# Side-chain changes in a minibinder against a GrpB family protein

The target, a GrpB family protein from Alphaproteobacteria, offers a site where aromatic and aliphatic side chains lie among charged groups and exposed backbone. A binder must cover the greasy patches without stranding polar groups that water would otherwise satisfy.

Target sequence: MPLTSPIKPYDPTWPQQYAAEEARLKPVFGLALIGIHHVGSTAIPDLAAKAEIDVLAVVNSDGGLEGWSRSLVALGYRRGSDLSPGHHFFKRDVGGARTHKLHVCLDGHGQIARMLRFRDHLRRHAEDRLKYQELKLRLESENSSGIQQYLIAKDPFIQDILANPD

Starting binder, a 75-residue design with three helices: QEEEEEAEEEEMELSEEMQEILAAAENMSFDAKLALRRMLREMKARSSNPEFYEDLLDALEMMMDYQAAEELVSQ

All structures and binding effects described here are computed, not measured. Each variant is made from the best design so far, the incumbent, and compared with it. Mutated residues belong to the binder, and the residues they contact belong to the target.

## Leu22→Trp and Glu51→Gln

Leu22 in helix 1 rests against target Leu83, while Glu51 in helix 3 forms salt bridges with Arg78 and Lys91. The variant ranks far below the incumbent for predicted binding and is discarded.

No reliable bound structure emerges. Tryptophan may be too bulky for the leucine's place, and glutamine lacks the charge to pair with the basic residues, but their effects cannot be separated.

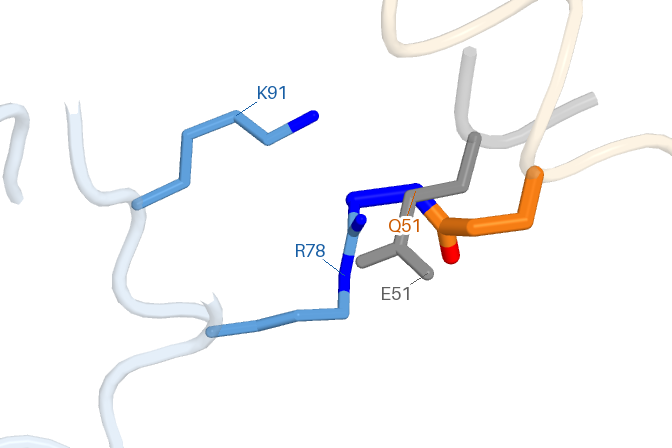
Glu51→Gln with target Arg78 and Lys91; close-ups show the old side chain in gray, the new one in orange and target residues in blue. Here and below, any dashes link polar atoms that lie close in one sampled model; the text counts only contacts that most of the models share.

## Glu20→Ser and Glu70→Leu

Glu20 in helix 1 lies against target Phe157, and Glu70 in helix 3 pairs with Arg114. These mutations leave predicted affinity about unchanged, so the incumbent stays.

Neither new residue keeps a stable contact, while binder Arg41 gains a salt bridge with target Glu140. The glutamates may be dispensable, or that gain may offset their loss.

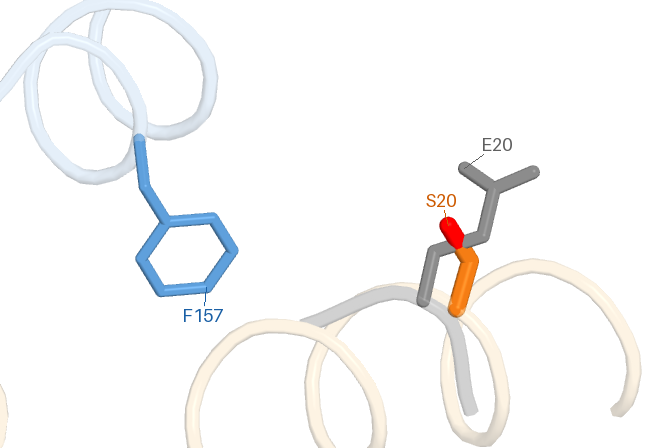
Glu20→Ser with target Phe157.

## Phe30→Tyr and Asp58→Gln

Phe30 in helix 2 packs against target Leu139. Asp58 in helix 3 pairs with Arg98 but also sits near the like-charged Glu52. The prediction is for a much worse binder, and neither mutation is kept.

The model cannot place this variant with confidence. A hydroxyl in a nonpolar contact could be responsible, as could removing the charge that faces target Arg98.

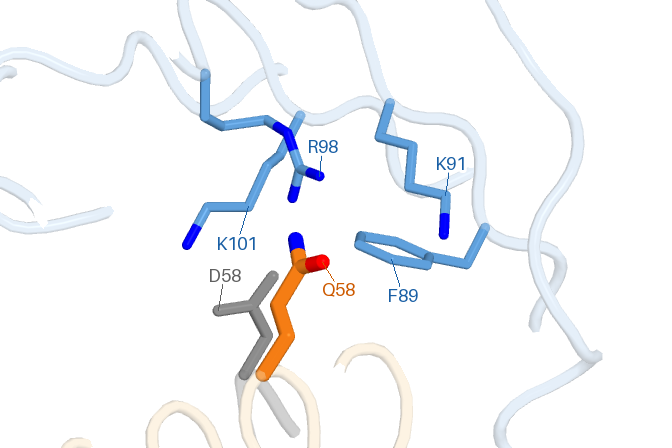
Asp58→Gln, laid onto the earlier design's pose, with target Phe89, Lys91, Arg98 and Lys101.

## Gln19→Asn and Val73→Lys

Gln19 in helix 1 touches target Asp82 and Ser84, and Val73 near the end of helix 3 touches His121. The variant is predicted to bind more tightly and becomes the incumbent.

Asn19 hydrogen-bonds to the backbone of target Ser84, and Lys73 retains the His121 contact. Binder Arg41 pairs with target Glu140, though close to the positive Lys50. Binder Asp58 gains a salt bridge with Lys101 and no longer crowds Glu52, while binder Glu70 loses Arg114. The gain may come from either mutation or from these wider shifts.

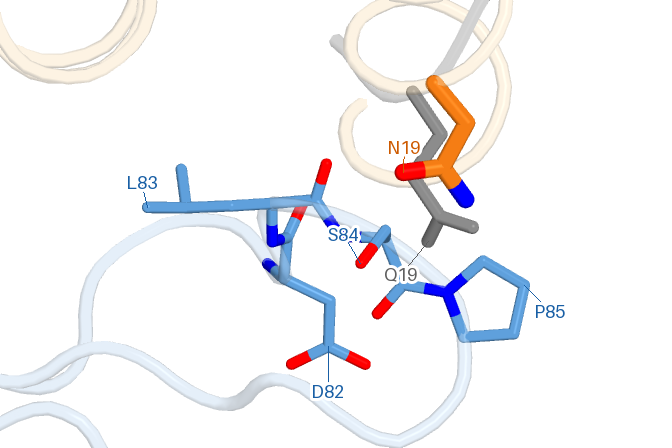
Gln19→Asn with target Asp82, Leu83, Ser84 and Pro85.

## Ile21→Thr and Arg41→Ile

Ile21 in helix 1 packs against target Ile161, and Arg41 in helix 2 pairs with Glu140 near Lys50. The variant ranks about level with the incumbent in predicted binding and is not adopted.

Thr21 only grazes target Phe157, and Ile41 meets Leu3. Binder Arg37 loses its links to Leu139 and Glu140, but the like-charge approaches at binder positions 41 and 61 also disappear. Gains and losses plausibly cancel.

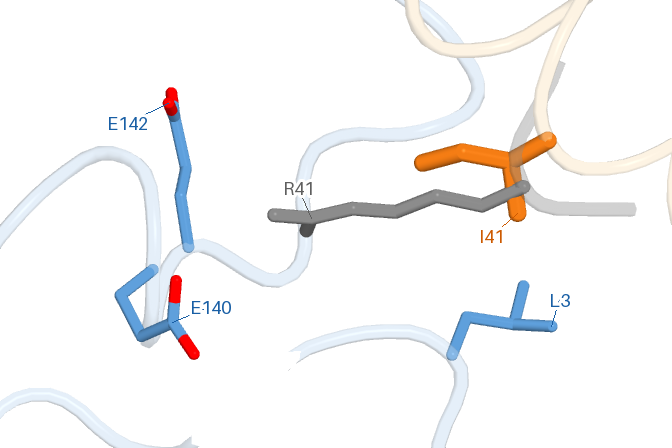
Arg41→Ile with target Leu3, Glu140 and Glu142.

## Asn19→Ile

Asn19 touches target Ser84 and hydrogen-bonds to its backbone. Isoleucine raises predicted affinity, and this variant becomes the incumbent.

Ile19 gives up the hydrogen bond but packs along target Asp82, Ser84 and Pro85, and binder Ser15 now reaches Asp82. Because this mutation is made alone, the gain is attributable to it. Nonpolar coverage of the loop appears to be worth more than a hydrogen bond for which water competes.

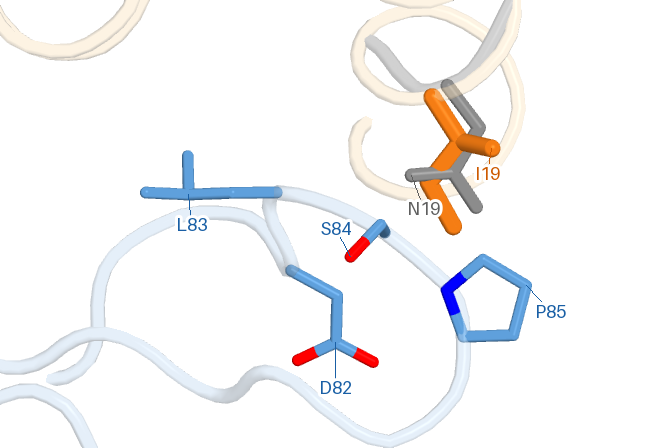
Asn19→Ile with target Asp82, Leu83, Ser84 and Pro85.

## Asp58→Thr and Asp65→Ser

Asp58 now touches target Phe89 and pairs with Arg98 and Lys101, again near Glu52. Asp65, further along helix 3, lies against Phe118 and Tyr132 and hydrogen-bonds to the tyrosine. The variant is expected to be a worse binder and is dropped.

Ser65 preserves the aspartate's contacts, whereas Thr58 keeps only Phe89. The lost salt bridges are a likely cause, consistent with the earlier Gln58 variant, although neither variant isolates position 58.

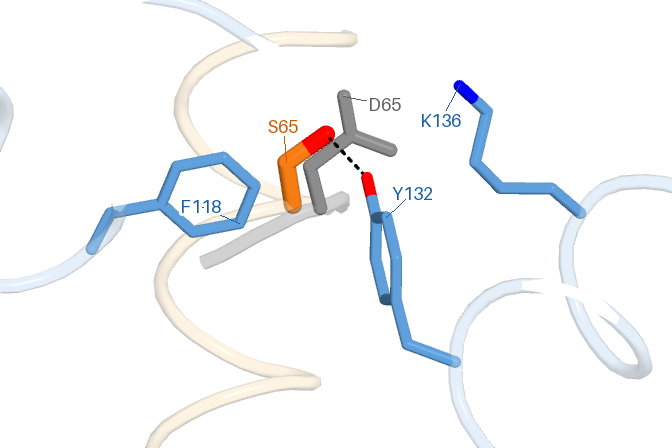
Asp65→Ser with target Phe118, Tyr132 and Lys136.

## Glu17→Leu and Gln67→Ala

Glu17 in helix 1 touches target Ile161, while Gln67 in helix 3 has no lasting target contact. The variant is predicted to bind less tightly, so the incumbent stands.

Leu17 still touches Ile161, and Ala67 remains uninvolved. The contacts do not explain the decline.

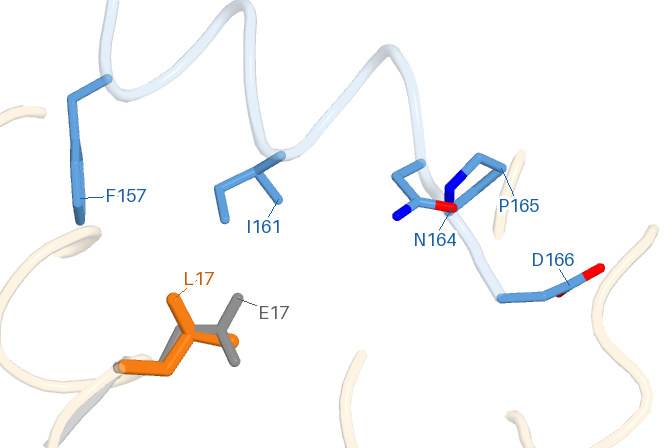
Glu17→Leu with target Phe157, Ile161, Asn164, Pro165 and Asp166.

## Glu20→Asp and Asp65→Leu

Glu20 now only brushes target Phe157 and Ile161, while Asp65 meets Phe118 and hydrogen-bonds to Tyr132. Against the incumbent, the variant ranks far lower for predicted binding and is rejected.

Its binding mode is unresolved. Position 20 accepted serine earlier, which casts suspicion on Leu65, a larger residue unable to hydrogen-bond to the tyrosine. Aspartate is a poor helix former, however, so Asp20 may contribute.

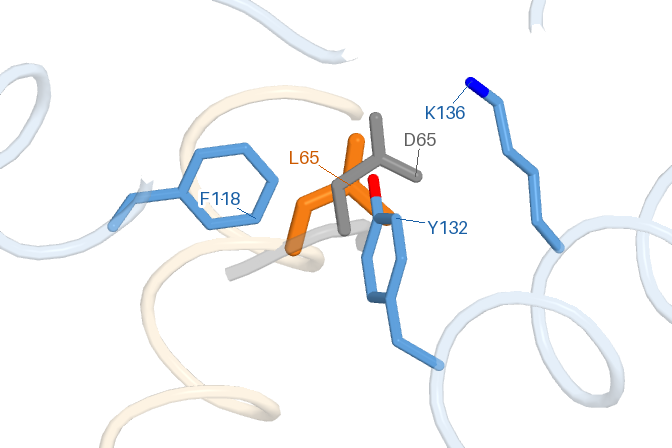
Asp65→Leu with target Phe118, Tyr132 and Lys136.

## Ala35→Glu and Tyr66→Phe

Ala35 in helix 2 touches target Gln148, and Tyr66 in helix 3 packs against Arg114, Met115 and Phe118. Predicted affinity holds about steady, and the incumbent is retained.

Phe66 keeps the same partners, suggesting that the hydroxyl is unnecessary. Glu35 hydrogen-bonds to target Ser144 and touches Gln148, Gln149 and Ile152, without a net benefit to the variant.

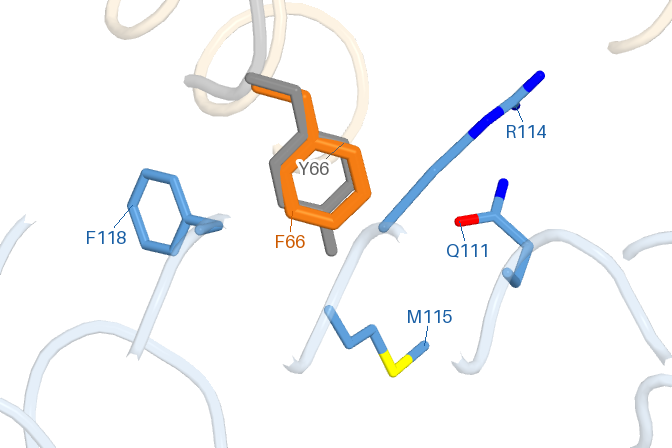
Tyr66→Phe with target Gln111, Arg114, Met115 and Phe118.

## Lys44→Arg and Tyr66→Asp

Lys44 in helix 2 hydrogen-bonds to the backbone of target Leu3, and Tyr66 covers Arg114, Met115 and Phe118. The computation points to a weaker binder, which is set aside.

Arg44 merely skims Leu3, and Asp66 makes only marginal contact with Gln111, Arg114 and Phe118. Aspartate seems too short to replace the ring's packing with a salt bridge, though the lost hydrogen bond at position 44 may also matter.

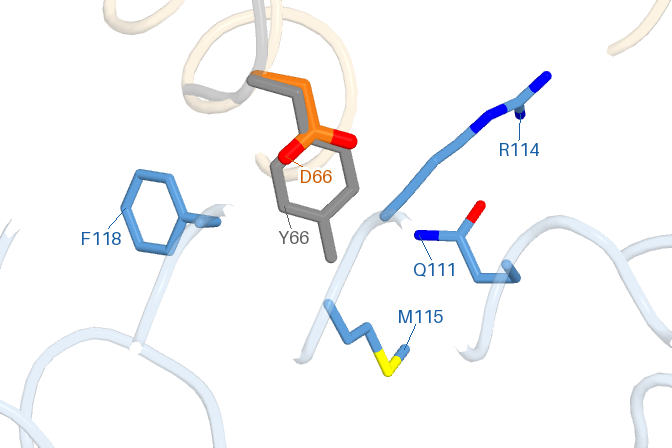
Tyr66→Asp with target Gln111, Arg114, Met115 and Phe118.

## Ala32→Val

Ala32 in helix 2 lightly touches target Ile152. The variant is modelled to bind about as tightly as the incumbent and is not carried forward.

Val32 makes no persistent contact, suggesting a peripheral position where added bulk finds nothing to cover.

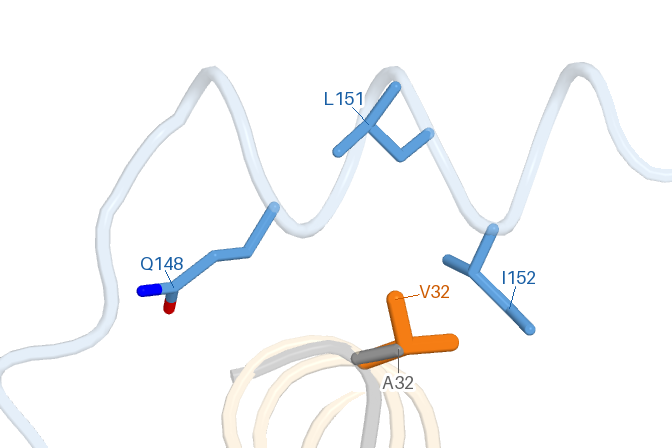
Ala32→Val with target Gln148, Leu151 and Ile152.

## Leu40→Glu and Leu72→Tyr

Leu40 in helix 2 grazes target Leu162, and Leu72 in helix 3 packs against Lys131 and Tyr132. The variant falls far behind the incumbent in predicted binding and is discarded.

No dependable complex is obtained. Glu40 may put a charge in nonpolar surroundings, or Tyr72 may be too large for its place.

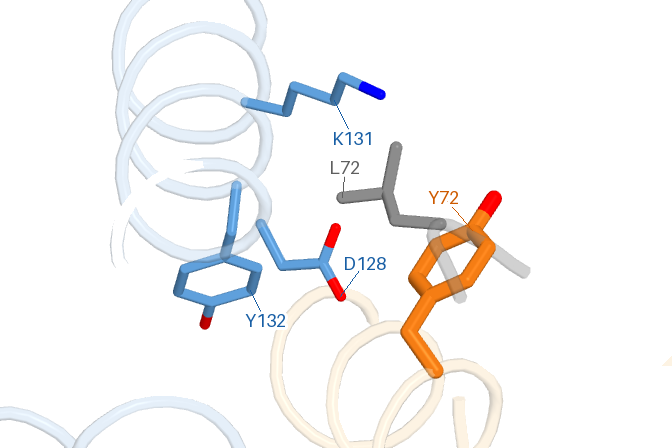
Leu72→Tyr, laid onto the earlier design's pose, with target Asp128, Lys131 and Tyr132.

## Glu11→Gln and Tyr53→Ile

Glu11 in helix 1 has no stable target contact, and Tyr53 in helix 3 just reaches target Pro165. Together the mutations raise predicted affinity, giving a new incumbent.

Gln11 packs against target Arg79 and hydrogen-bonds to the Gly80 backbone. Unlike a carboxylate, its amide can donate a hydrogen bond. Ile53 remains marginal at Pro165, and binder Met28 gains contact with Phe157. Gln11 offers the more visible explanation, but an indirect effect of Ile53 is possible.

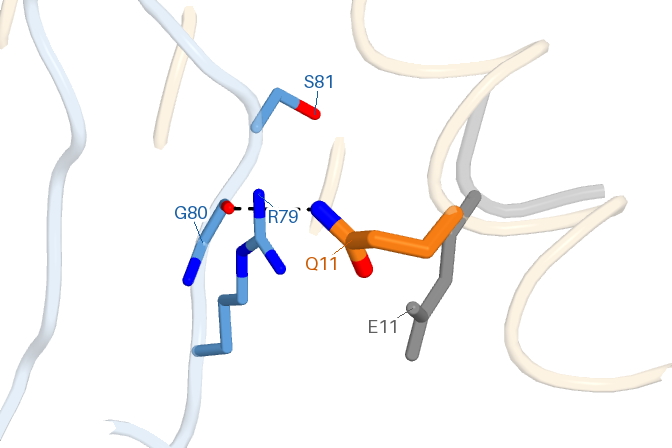
Glu11→Gln with target Arg79, Gly80 and Ser81.

## Tyr66→Glu

Tyr66 still packs against target Arg114, Met115 and Phe118. With glutamate, the prediction is for a neutral change, and tyrosine is kept.

Glu66 forms a salt bridge with target Arg114 and a hydrogen bond with Gln111, while binder Glu26 loses its own pairing with Arg114. Glutamate, longer than aspartate, apparently reaches polar partners well enough to offset the lost aromatic packing.

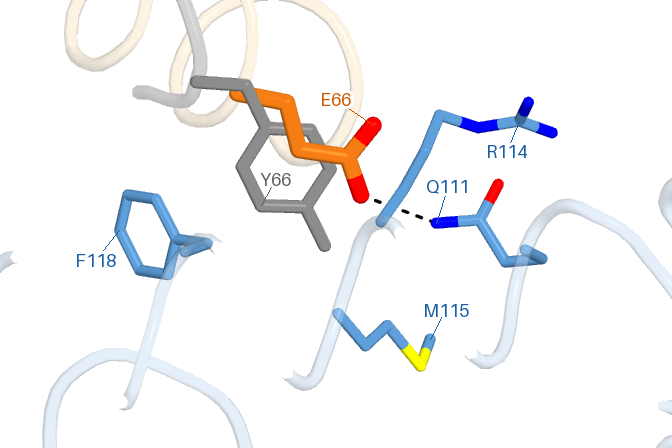
Tyr66→Glu with target Gln111, Arg114, Met115 and Phe118.

## The resulting design

The best design carries Glu11→Gln, Gln19→Ile, Tyr53→Ile and Val73→Lys. It ranks far above the start for predicted binding, and its interface is modelled with confidence.

Final sequence: QEEEEEAEEEQMELSEEMIEILAAAENMSFDAKLALRRMLREMKARSSNPEFIEDLLDALEMMMDYQAAEELKSQ

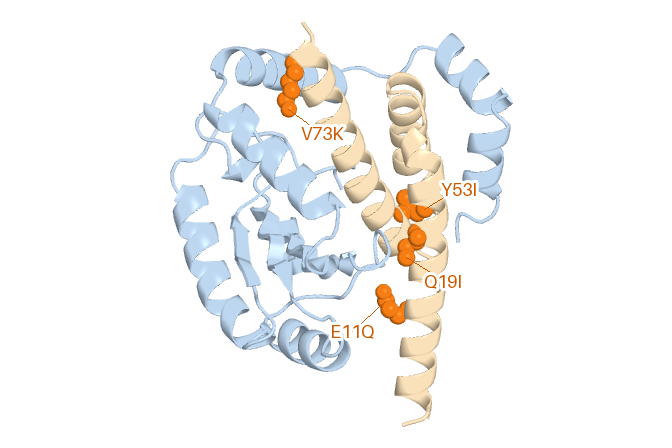
The final complex, with the target in pale blue, the binder in pale orange and side chains that differ from the start as orange spheres.

## What the predictions favor

Along the target loop from Arg79 to Pro85, the predictions favor nonpolar packing by binder Met18, Ile19 and Leu22, with an amide at position 11 meeting the backbone. Ile19 has the most direct support. Binder Phe30 and Leu34 cover target Leu139, while Ala35 and Met39 cover Ile152.

On helix 3, the favored designs keep acids at positions 51, 54, 55 and 58, facing target Arg78, Lys91, Arg98 and Lys101. Position 65 appears to need a small hydrogen-bonding partner for target Tyr132, with Leu72 packing nearby. Position 66 accepts an aromatic ring or a glutamate that reaches Arg114. Positions 20, 32 and 70 look less important.

The changes to avoid are neutralizing position 51 or 58, enlarging Leu22, Phe30 or Leu72, making position 17 or 65 nonpolar, charging Leu40 and shortening position 66 to aspartate. Each was tested only alongside another mutation, so these cautions remain inferences.